The binder in this design run covers a mostly helical face of a small ribosomal subunit protein uS7 domain. Leucine, isoleucine, valine and alanine side chains make much of that surface greasy, with serine, threonine and positively charged residues among them. The binder is a helical miniprotein of 87 residues. None of its versions has been made or assayed, so every structure and every effect on binding here is a computed prediction.

Target sequence: MKKIQQKTETNPLSVLRQAIRGVTPDIAVKARRVGGSTHQVPIEIGSTQGKALAIRWLLGASRKRPGRNMAFKLSSELVDAAKGSGDAIRKKEETHRMAEANRAFAHFR

Starting binder: MSSRSRRRRRELTPEEEREIREWARLMLRHPDSFEVLLDVLEFLMKNNNSDARRKLRRLRRAIRAKNPSLENIIEVLAEFVRAHKAQ

Predicted starting complex, target first:
């Protein structure tokens, strides 16, 4: 019933919103000093910090794409990210896997 | 009365205002990154130009001002969000 009516030819804002949502992490790792040693500790990420990371990863992934036109490269990455693929999505997934692998250190947050 | 209605419409929900402030703060901290993002959005909209592209240019100018103002960026973002909220 509440179906979003999309105009596919003029909807870059919808693609951007979907891409950012998909790339936004919920958790990341931070270097913390524990007992004189540095460990990667999982830290839950608030909405604002997560969006900052998502944008950073999207721009970084775009720069790595072939071609000279940044507008084309970023739009391609945004479309892929909105569908759940692309290098920015992989970076988010890698970050989540790293946080999970270091779960034992979560209580040192 | 009518101007109160307009002010209420211009004043987004508290959640929307909070989100806009956070985006504005991010734009101030990372102006080079957001300039690229805004350039790309403007490019993608060039065939259906008009009001959206004008507002994106205003936002880009606000981020690059000599003395960038958080309040000015918030105001431009709020206008942009209100104009395209129907999505």
């Amino acid at each position: 019933m509440k179906k979003i009516q999309q105009k596919t030819e003029t909807n870059p804002l919808s693609v951007l919103r979907q891409a950012i949502r998909g790339v936004t992490p919920d958790i990341a790792v931070k270097a913390r000093r524990v007992g004189g040693s540095t460990h990667q500790v999982p830290i839950e990420i608030g909405s604002t910090q997560g969006k900052a990371l998502a944008i950073r990863w999207l721009l970084g992934a775009s720069r790595k794409r072939p071609g000279r036109n940044m507008a084309f490269k970023l739009s391609s990455e945004l479309v892929d990210a909105a569908k759940g693929s692309g290098d920015a999505i992989r970076k988010k997934e890698e970050t989540h896997r790293m946080a999970e692998a270091n779960r034992a250190f979560a209580h040192f947050r | 009365m009518s101007s109160r209605s307009r002010r209420r419409r211009r004043e987004l929900t508290p959640e929307e205002e909070r989100e806009i402030r956070e985006w504005a703060r991010l734009m101030l901290r990372h102006p080079d990154s957001f300039e690229v993002l805004l350039d790309v959005l403007e490019f993608l909209m060039k065939n259906n130009n008009s009001d959206a592209r004008r507002k994106l240019r205003r936002l880009r100018r606000a981020i690059r001002a000599k003395n960038p103002s958080l309040e000015n960026i918030i105001e431009v973002l709020a206008e942009f969000v209100r104009a395209h909220k129907a999505q």

In the starting model, the binder's second helix lies against the target's Ile20, Thr48, Lys51, Ala52 and Ile55. Its third helix reaches from the target's Pro12, Leu13 and Leu16 across to Ala71, Leu74 and Ser75. Each trial makes substitutions in the running best and is judged against it.

## Trial 1: position 44

We begin with p.Leu44Tyr, which is expected to hurt binding. In the starting design, this leucine on the binder's third helix rests against the target's Ser75. With tyrosine, the model cannot place the binder confidently, so we have no new contacts to read. The longer, rigid ring may be too much for the space. The starting design remains the running best.

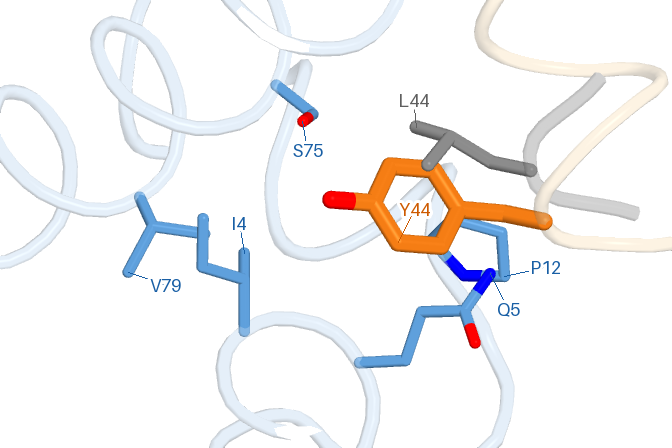
The p.Leu44Tyr substitution, with the old side chain in gray, the new one in orange, and target residues including Pro12, Ser75 and Val79 in blue. Dashes in these pictures mark polar contacts in a single prediction; the text goes by what most predictions agree on, which may be fewer bonds.

## Trial 2: position 40

With p.Val40Ala, predicted affinity is much higher. Valine, also on the third helix, touches the target's Ala71 and Leu74, whereas alanine meets Leu74 and Ser75. The binder shifts, bringing its Val36 onto the target's Leu74 and its Phe43 onto the target's Phe72. Trimming a side chain can improve packing, and here it plausibly lets the helices settle closer together. This becomes the running best.

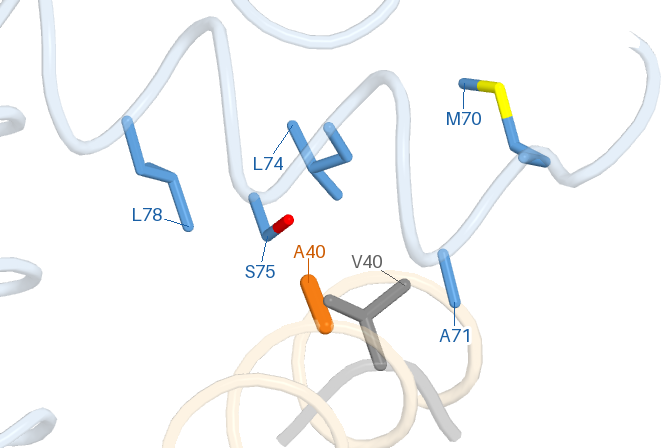
The p.Val40Ala substitution beside target residues Ala71, Leu74 and Ser75.

## Trial 3: positions 22 and 40

The pair p.Glu22Ala/p.Ala40Ile is predicted to destabilize the complex severely. Glu22, on the binder's second helix, hydrogen-bonds to the target's Ser47 and forms a salt bridge with Lys51, and alanine can do neither. Isoleucine, meanwhile, returns a branched side chain to position 40. No reliable placement emerges, and we cannot divide the blame between the two changes. Neither is kept.

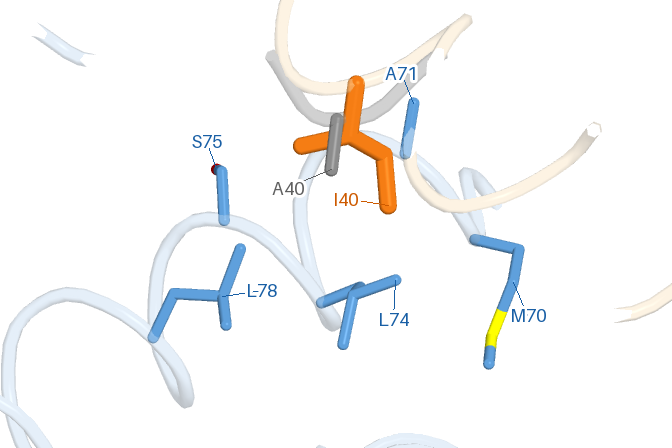
The p.Ala40Ile substitution near target residues Ala71, Leu74 and Ser75, with the variant overlaid on the earlier design's pose.

## Trial 4: positions 22 and 26

Next comes p.Glu22Lys/p.Leu26Ile, and predicted affinity is much lower. Lysine only grazes the target's Ser47 and Thr48, and it puts a positive charge where glutamate paired with the target's Lys51. One helical turn along, leucine lies across the target's Thr48, Lys51 and Ala52, but isoleucine reaches only Thr48. The binder's Leu37 also leaves the target's Ile55. Both charge reversal and poorer packing could contribute, and the pair is dropped.

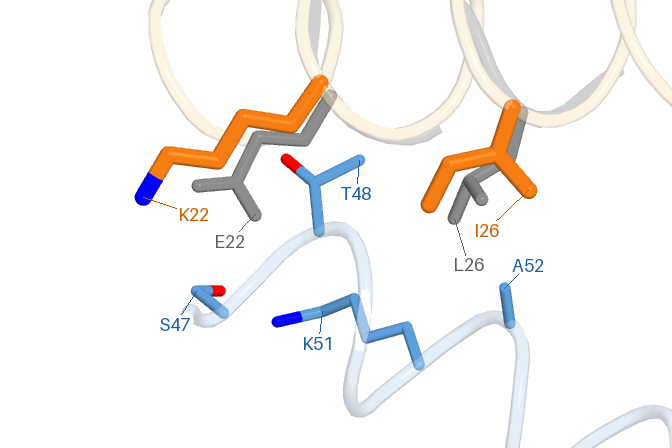
The p.Glu22Lys/p.Leu26Ile pair facing target residues Ser47, Thr48, Lys51 and Ala52.

## Trial 5: positions 22 and 41

The combination p.Glu22Asn/p.Leu41Ile is expected to hurt. Asparagine, shorter than glutamate and uncharged, gives up the links to the target's Ser47 and Lys51 and just brushes Thr48. On the third helix, isoleucine keeps leucine's contacts with the target's Pro12 and Leu16. That makes position 22 the likelier cause, although neither substitution is tried alone. The running best stands.

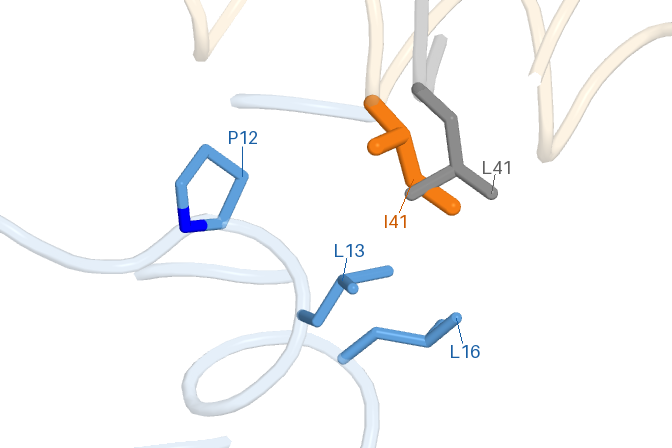
The p.Leu41Ile substitution next to target residues Pro12, Leu13 and Leu16.

## Trial 6: positions 39 and 40

For p.Asp39Gln/p.Ala40Leu, the prediction is a strongly destabilized complex. The binder's Asp39 has only a glancing contact with the target's Ala71, while Ala40 sits directly against Leu74 and Ser75. The variant finds no dependable position on the target. Crowding by leucine would fit what we have seen at position 40, but the neighboring change may also matter. We keep neither.

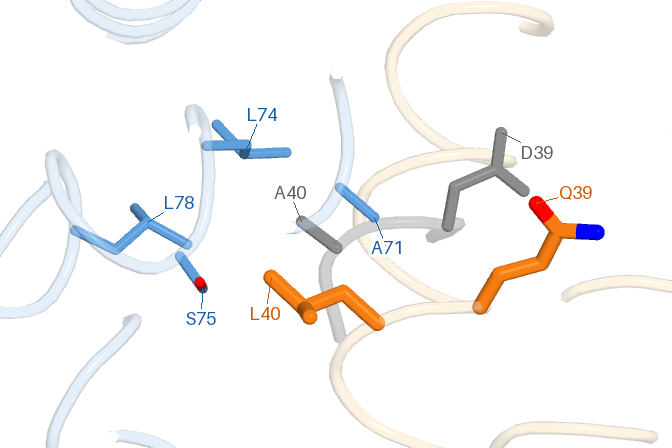
The p.Asp39Gln/p.Ala40Leu pair near target residues Ala71, Leu74 and Ser75.

## Trial 7: position 45

The substitution p.Met45Ala is expected to help. Methionine and alanine both touch the target's Pro12 from the third helix, so the difference shows up elsewhere. The binder's Leu44 trades the target's Pro12 for Val79, and the binder's Ala52 picks up Pro12. The binder's Leu26 moves from the target's Thr48 to Ile55, and its Val36 loses the target's Leu74. Removing a long, flexible side chain may let the neighbors fit better. We carry it forward in the new running best.

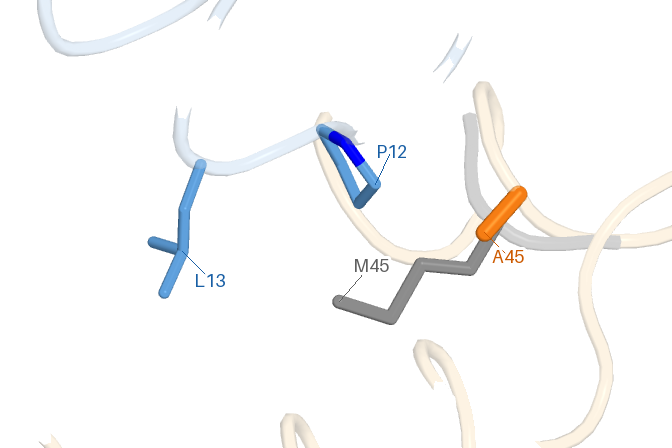
The p.Met45Ala substitution beside target residues Pro12 and Leu13.

## Trial 8: position 52

With p.Ala52Leu, predicted affinity is about the same. This alanine on the binder's fourth helix touches the target's Pro12, and leucine extends to Leu13 as well. The binder shifts, and packing is reshuffled: its Trp23 gains the target's Ile55, for instance, while its Leu26 and Leu37 lose it. The salt bridge from the binder's Glu19 to the target's Arg17 also goes. Gains and losses appear to cancel, and alanine stays.

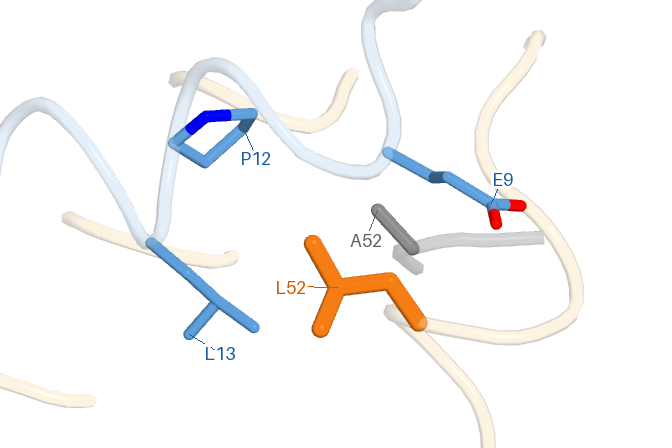
The p.Ala52Leu substitution near target residues Glu9, Pro12 and Leu13.

## Trial 9: position 40

On its own, p.Ala40Gln is predicted to destabilize the complex greatly. Alanine's methyl group fits against the target's Leu74 and Ser75, but with glutamine the model gives no trustworthy arrangement. Burying a polar amide could be costly. However, valine, isoleucine and leucine also appear in designs that fare worse than their alanine counterparts, so limited room is the simplest shared explanation. The running best keeps Ala40.

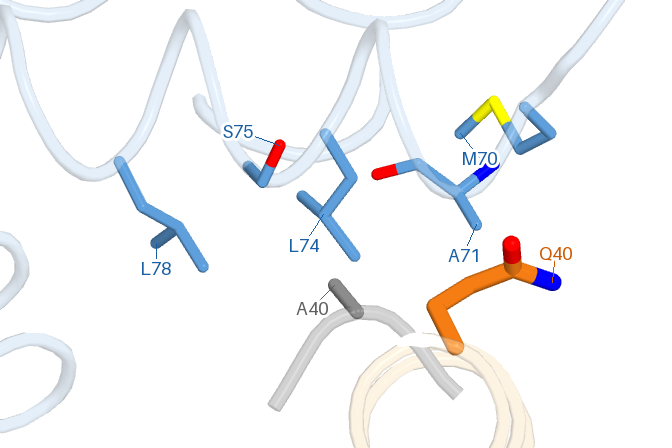
The p.Ala40Gln substitution among target residues Met70, Ala71, Leu74, Ser75 and Leu78.

## Trial 10: positions 23 and 84

Now we take p.Trp23Tyr/p.His84Ser, for which predicted affinity is higher. Tryptophan on the second helix contacts the target's Leu16 and Ile20, whereas tyrosine contacts Ile20 and Lys51. The binder's Leu26 moves back from the target's Ile55 to Thr48. On the fifth helix, histidine and serine both merely skim the target's Asn11. The smaller aromatic ring may suit a spot between a greasy side chain and a lysine, but this trial cannot assign the credit. Both substitutions enter the running best.

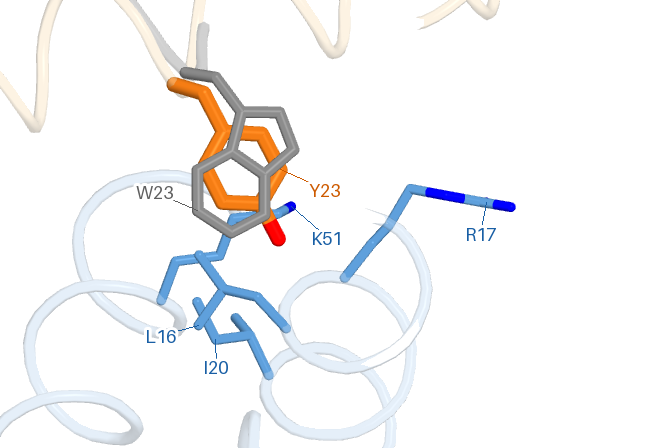
The p.Trp23Tyr substitution with target residues Leu16, Arg17, Ile20 and Lys51.

## Trial 11: positions 41 and 77

The pair p.Leu41Tyr/p.Leu77Phe leaves predicted affinity essentially unchanged. Tyrosine keeps the target's Pro12 and exchanges Leu16 for Leu13. On the fifth helix, Leu77 hardly reaches the target's Leu13, and phenylalanine makes no lasting contact. Other contacts come and go, with the binder's Val81 gaining the target's Leu13 and its Leu37 losing the target's Leu78. Position 41 seems able to hold a ring, at least in this pairing, but the running best stays as it is.

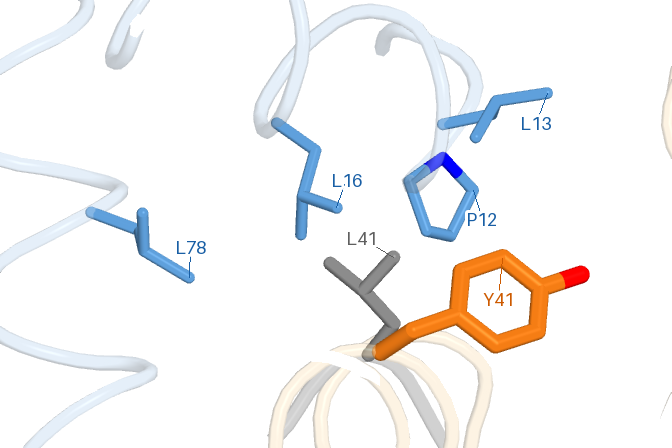
The p.Leu41Tyr substitution near target residues Pro12, Leu13, Leu16 and Leu78.

## Trial 12: position 87

At the binder's last residue, p.Gln87Leu is expected to make little difference. Neither side chain holds a stable contact with the target, so the added hydrophobic surface presumably has nothing to lie against. Farther away, the binder's Glu22 gains packing against the target's Lys51, with no evident benefit. Glutamine is retained.

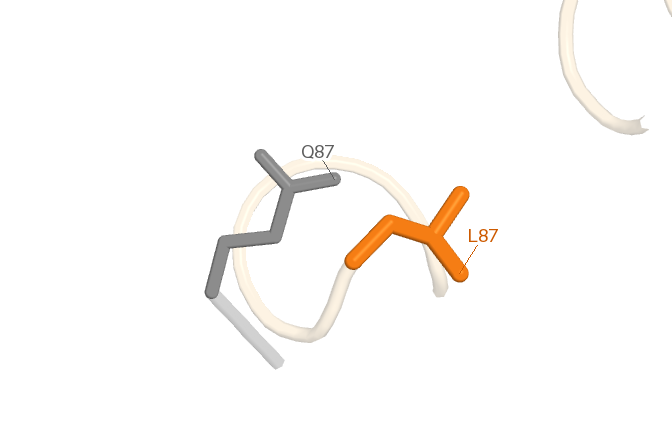
The p.Gln87Leu substitution, with the old binder overlaid on the new pose and no target residue near enough to draw.

## Trial 13: position 47

Predicted affinity holds level with p.Asn47Gln. This residue lies in a binder loop, and neither amide touches the target consistently. An extra methylene there probably changes little at the interface, and we keep asparagine.

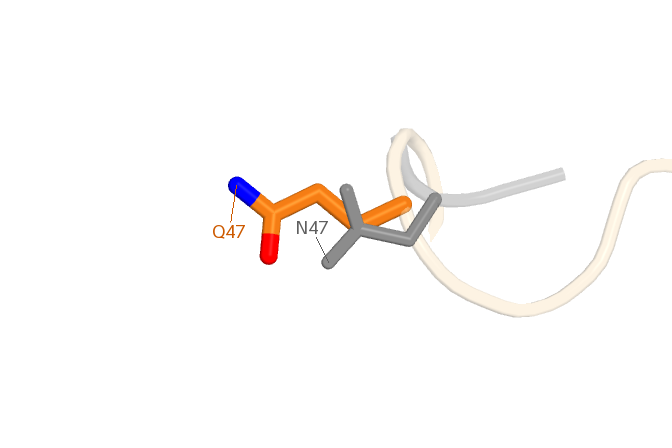
The p.Asn47Gln substitution, with no target residue close enough to show.

## Trial 14: position 26

The substitution p.Leu26Trp is expected to hurt badly. Leucine spans the target's Thr48, Lys51 and Ala52, while tryptophan keeps Ala52, adds Ile55 and loses the others. Although the binder's Leu77 gains the target's Leu13, the third helix suffers: its Leu37, Phe43 and Leu44 lose the target's Leu78, Ala71 and Val79, respectively. The bulky ring may pry that helix out of place. Together with the isoleucine variant, this suggests that shape matters here beyond hydrophobicity. Leucine stays.

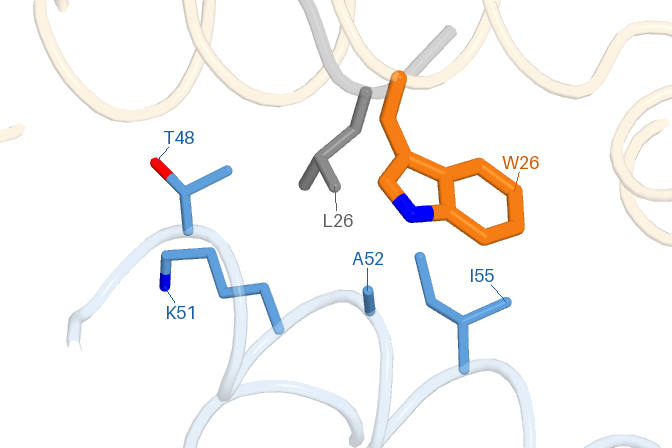
The p.Leu26Trp substitution against target residues Thr48, Lys51, Ala52 and Ile55.

## Trial 15: positions 43 and 48

With p.Phe43Gln/p.Asn48Asp, the complex is predicted to be about as stable as before. Phenylalanine on the third helix touches the target's Ala71 and Phe72, and glutamine retains only Ala71. The binder's loop position 48 has no persistent target contact with either side chain. The contact with Phe72 therefore looks dispensable, unless the added negative charge offsets its loss. The running best is unchanged.

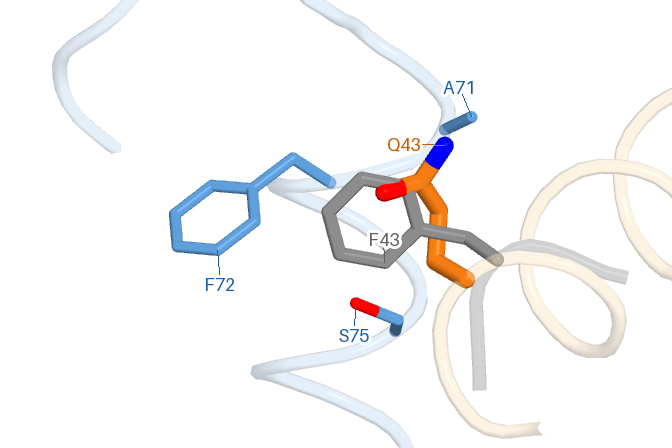
The p.Phe43Gln substitution beside target residues Ala71, Phe72 and Ser75.

## Trial 16: positions 41 and 44

Under p.Leu41Gln/p.Leu44Asn, predicted affinity is far lower. Glutamine keeps the target's Pro12 and Leu16, adds Leu78 and hydrogen-bonds to the Pro12 backbone. Asparagine hydrogen-bonds to the target's Ser75 but loses leucine's contacts with Val15 and Val79. Elsewhere, the changes include the binder's Leu26 slipping from the target's Thr48 and Ala52 to Ile55. The new hydrogen bonds probably cannot repay the cost of stripping water from amides in a greasy patch. We cannot separate the two substitutions, and both are discarded.

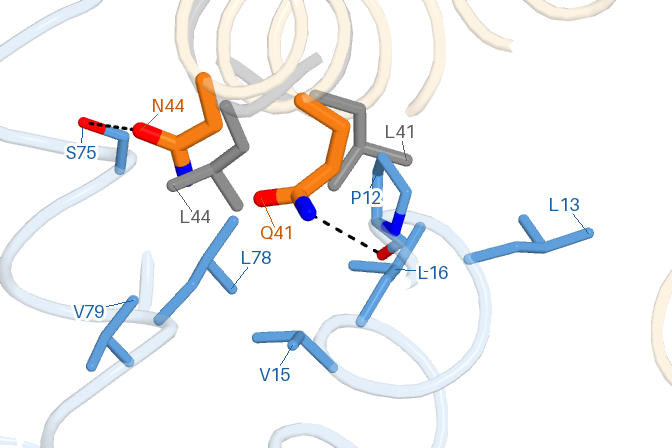
The p.Leu41Gln/p.Leu44Asn pair among target residues Pro12, Val15, Leu16, Ser75, Leu78 and Val79.

## The overall best

The best design comes from trial 10 and carries p.Trp23Tyr/p.Val40Ala/p.Met45Ala/p.His84Ser. Its predicted affinity is much higher than that of the starting binder, and its interface is modelled with confidence.

Final binder: MSSRSRRRRRELTPEEEREIREYARLMLRHPDSFEVLLDALEFLAKNNNSDARRKLRRLRRAIRAKNPSLENIIEVLAEFVRASKAQ

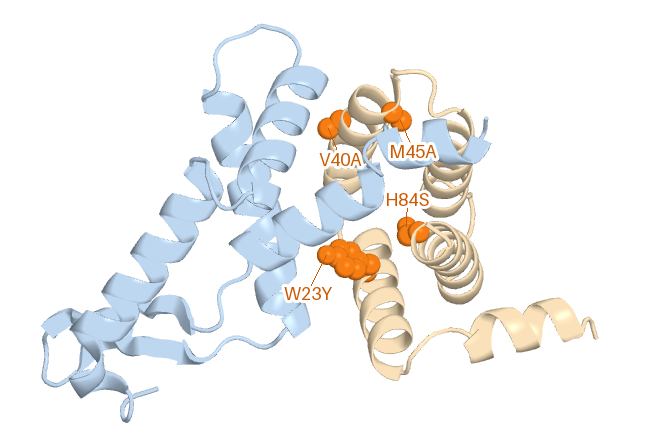
The whole final complex, with the target in pale blue, the binder in pale orange, and side chains that differ from the start as orange spheres.

## What this target wants

The predictions favor a close-fitting hydrophobic face on the binder's third helix. The clearest preference is for alanine at position 40, against the target's Leu74 and Ser75. Alanine also beats methionine at 45, near the target's Pro12. Leucine suits position 44, against the target's Val15, Ser75 and Val79, while 41 appears to accept more than one largely hydrophobic shape. The binder's Phe34, Val36 and Leu37 complete this face, though they are never varied.

On the second helix, the models favor leucine at 26 and, as part of a pair, tyrosine at 23. Acidic residues meet the target's positive charges: the binder's Glu19 pairs with Arg17 and Arg21, and its Glu22 with Lys51. Every design that replaces Glu22 fares worse, although each carries a second substitution.

The predictions argue against larger side chains at binder position 40, tryptophan at 26, tyrosine at 44, and polar amides at 41 and 44 together. The changes tried at 43, 47, 48, 52, 77 and 87 offer no clear computed gain.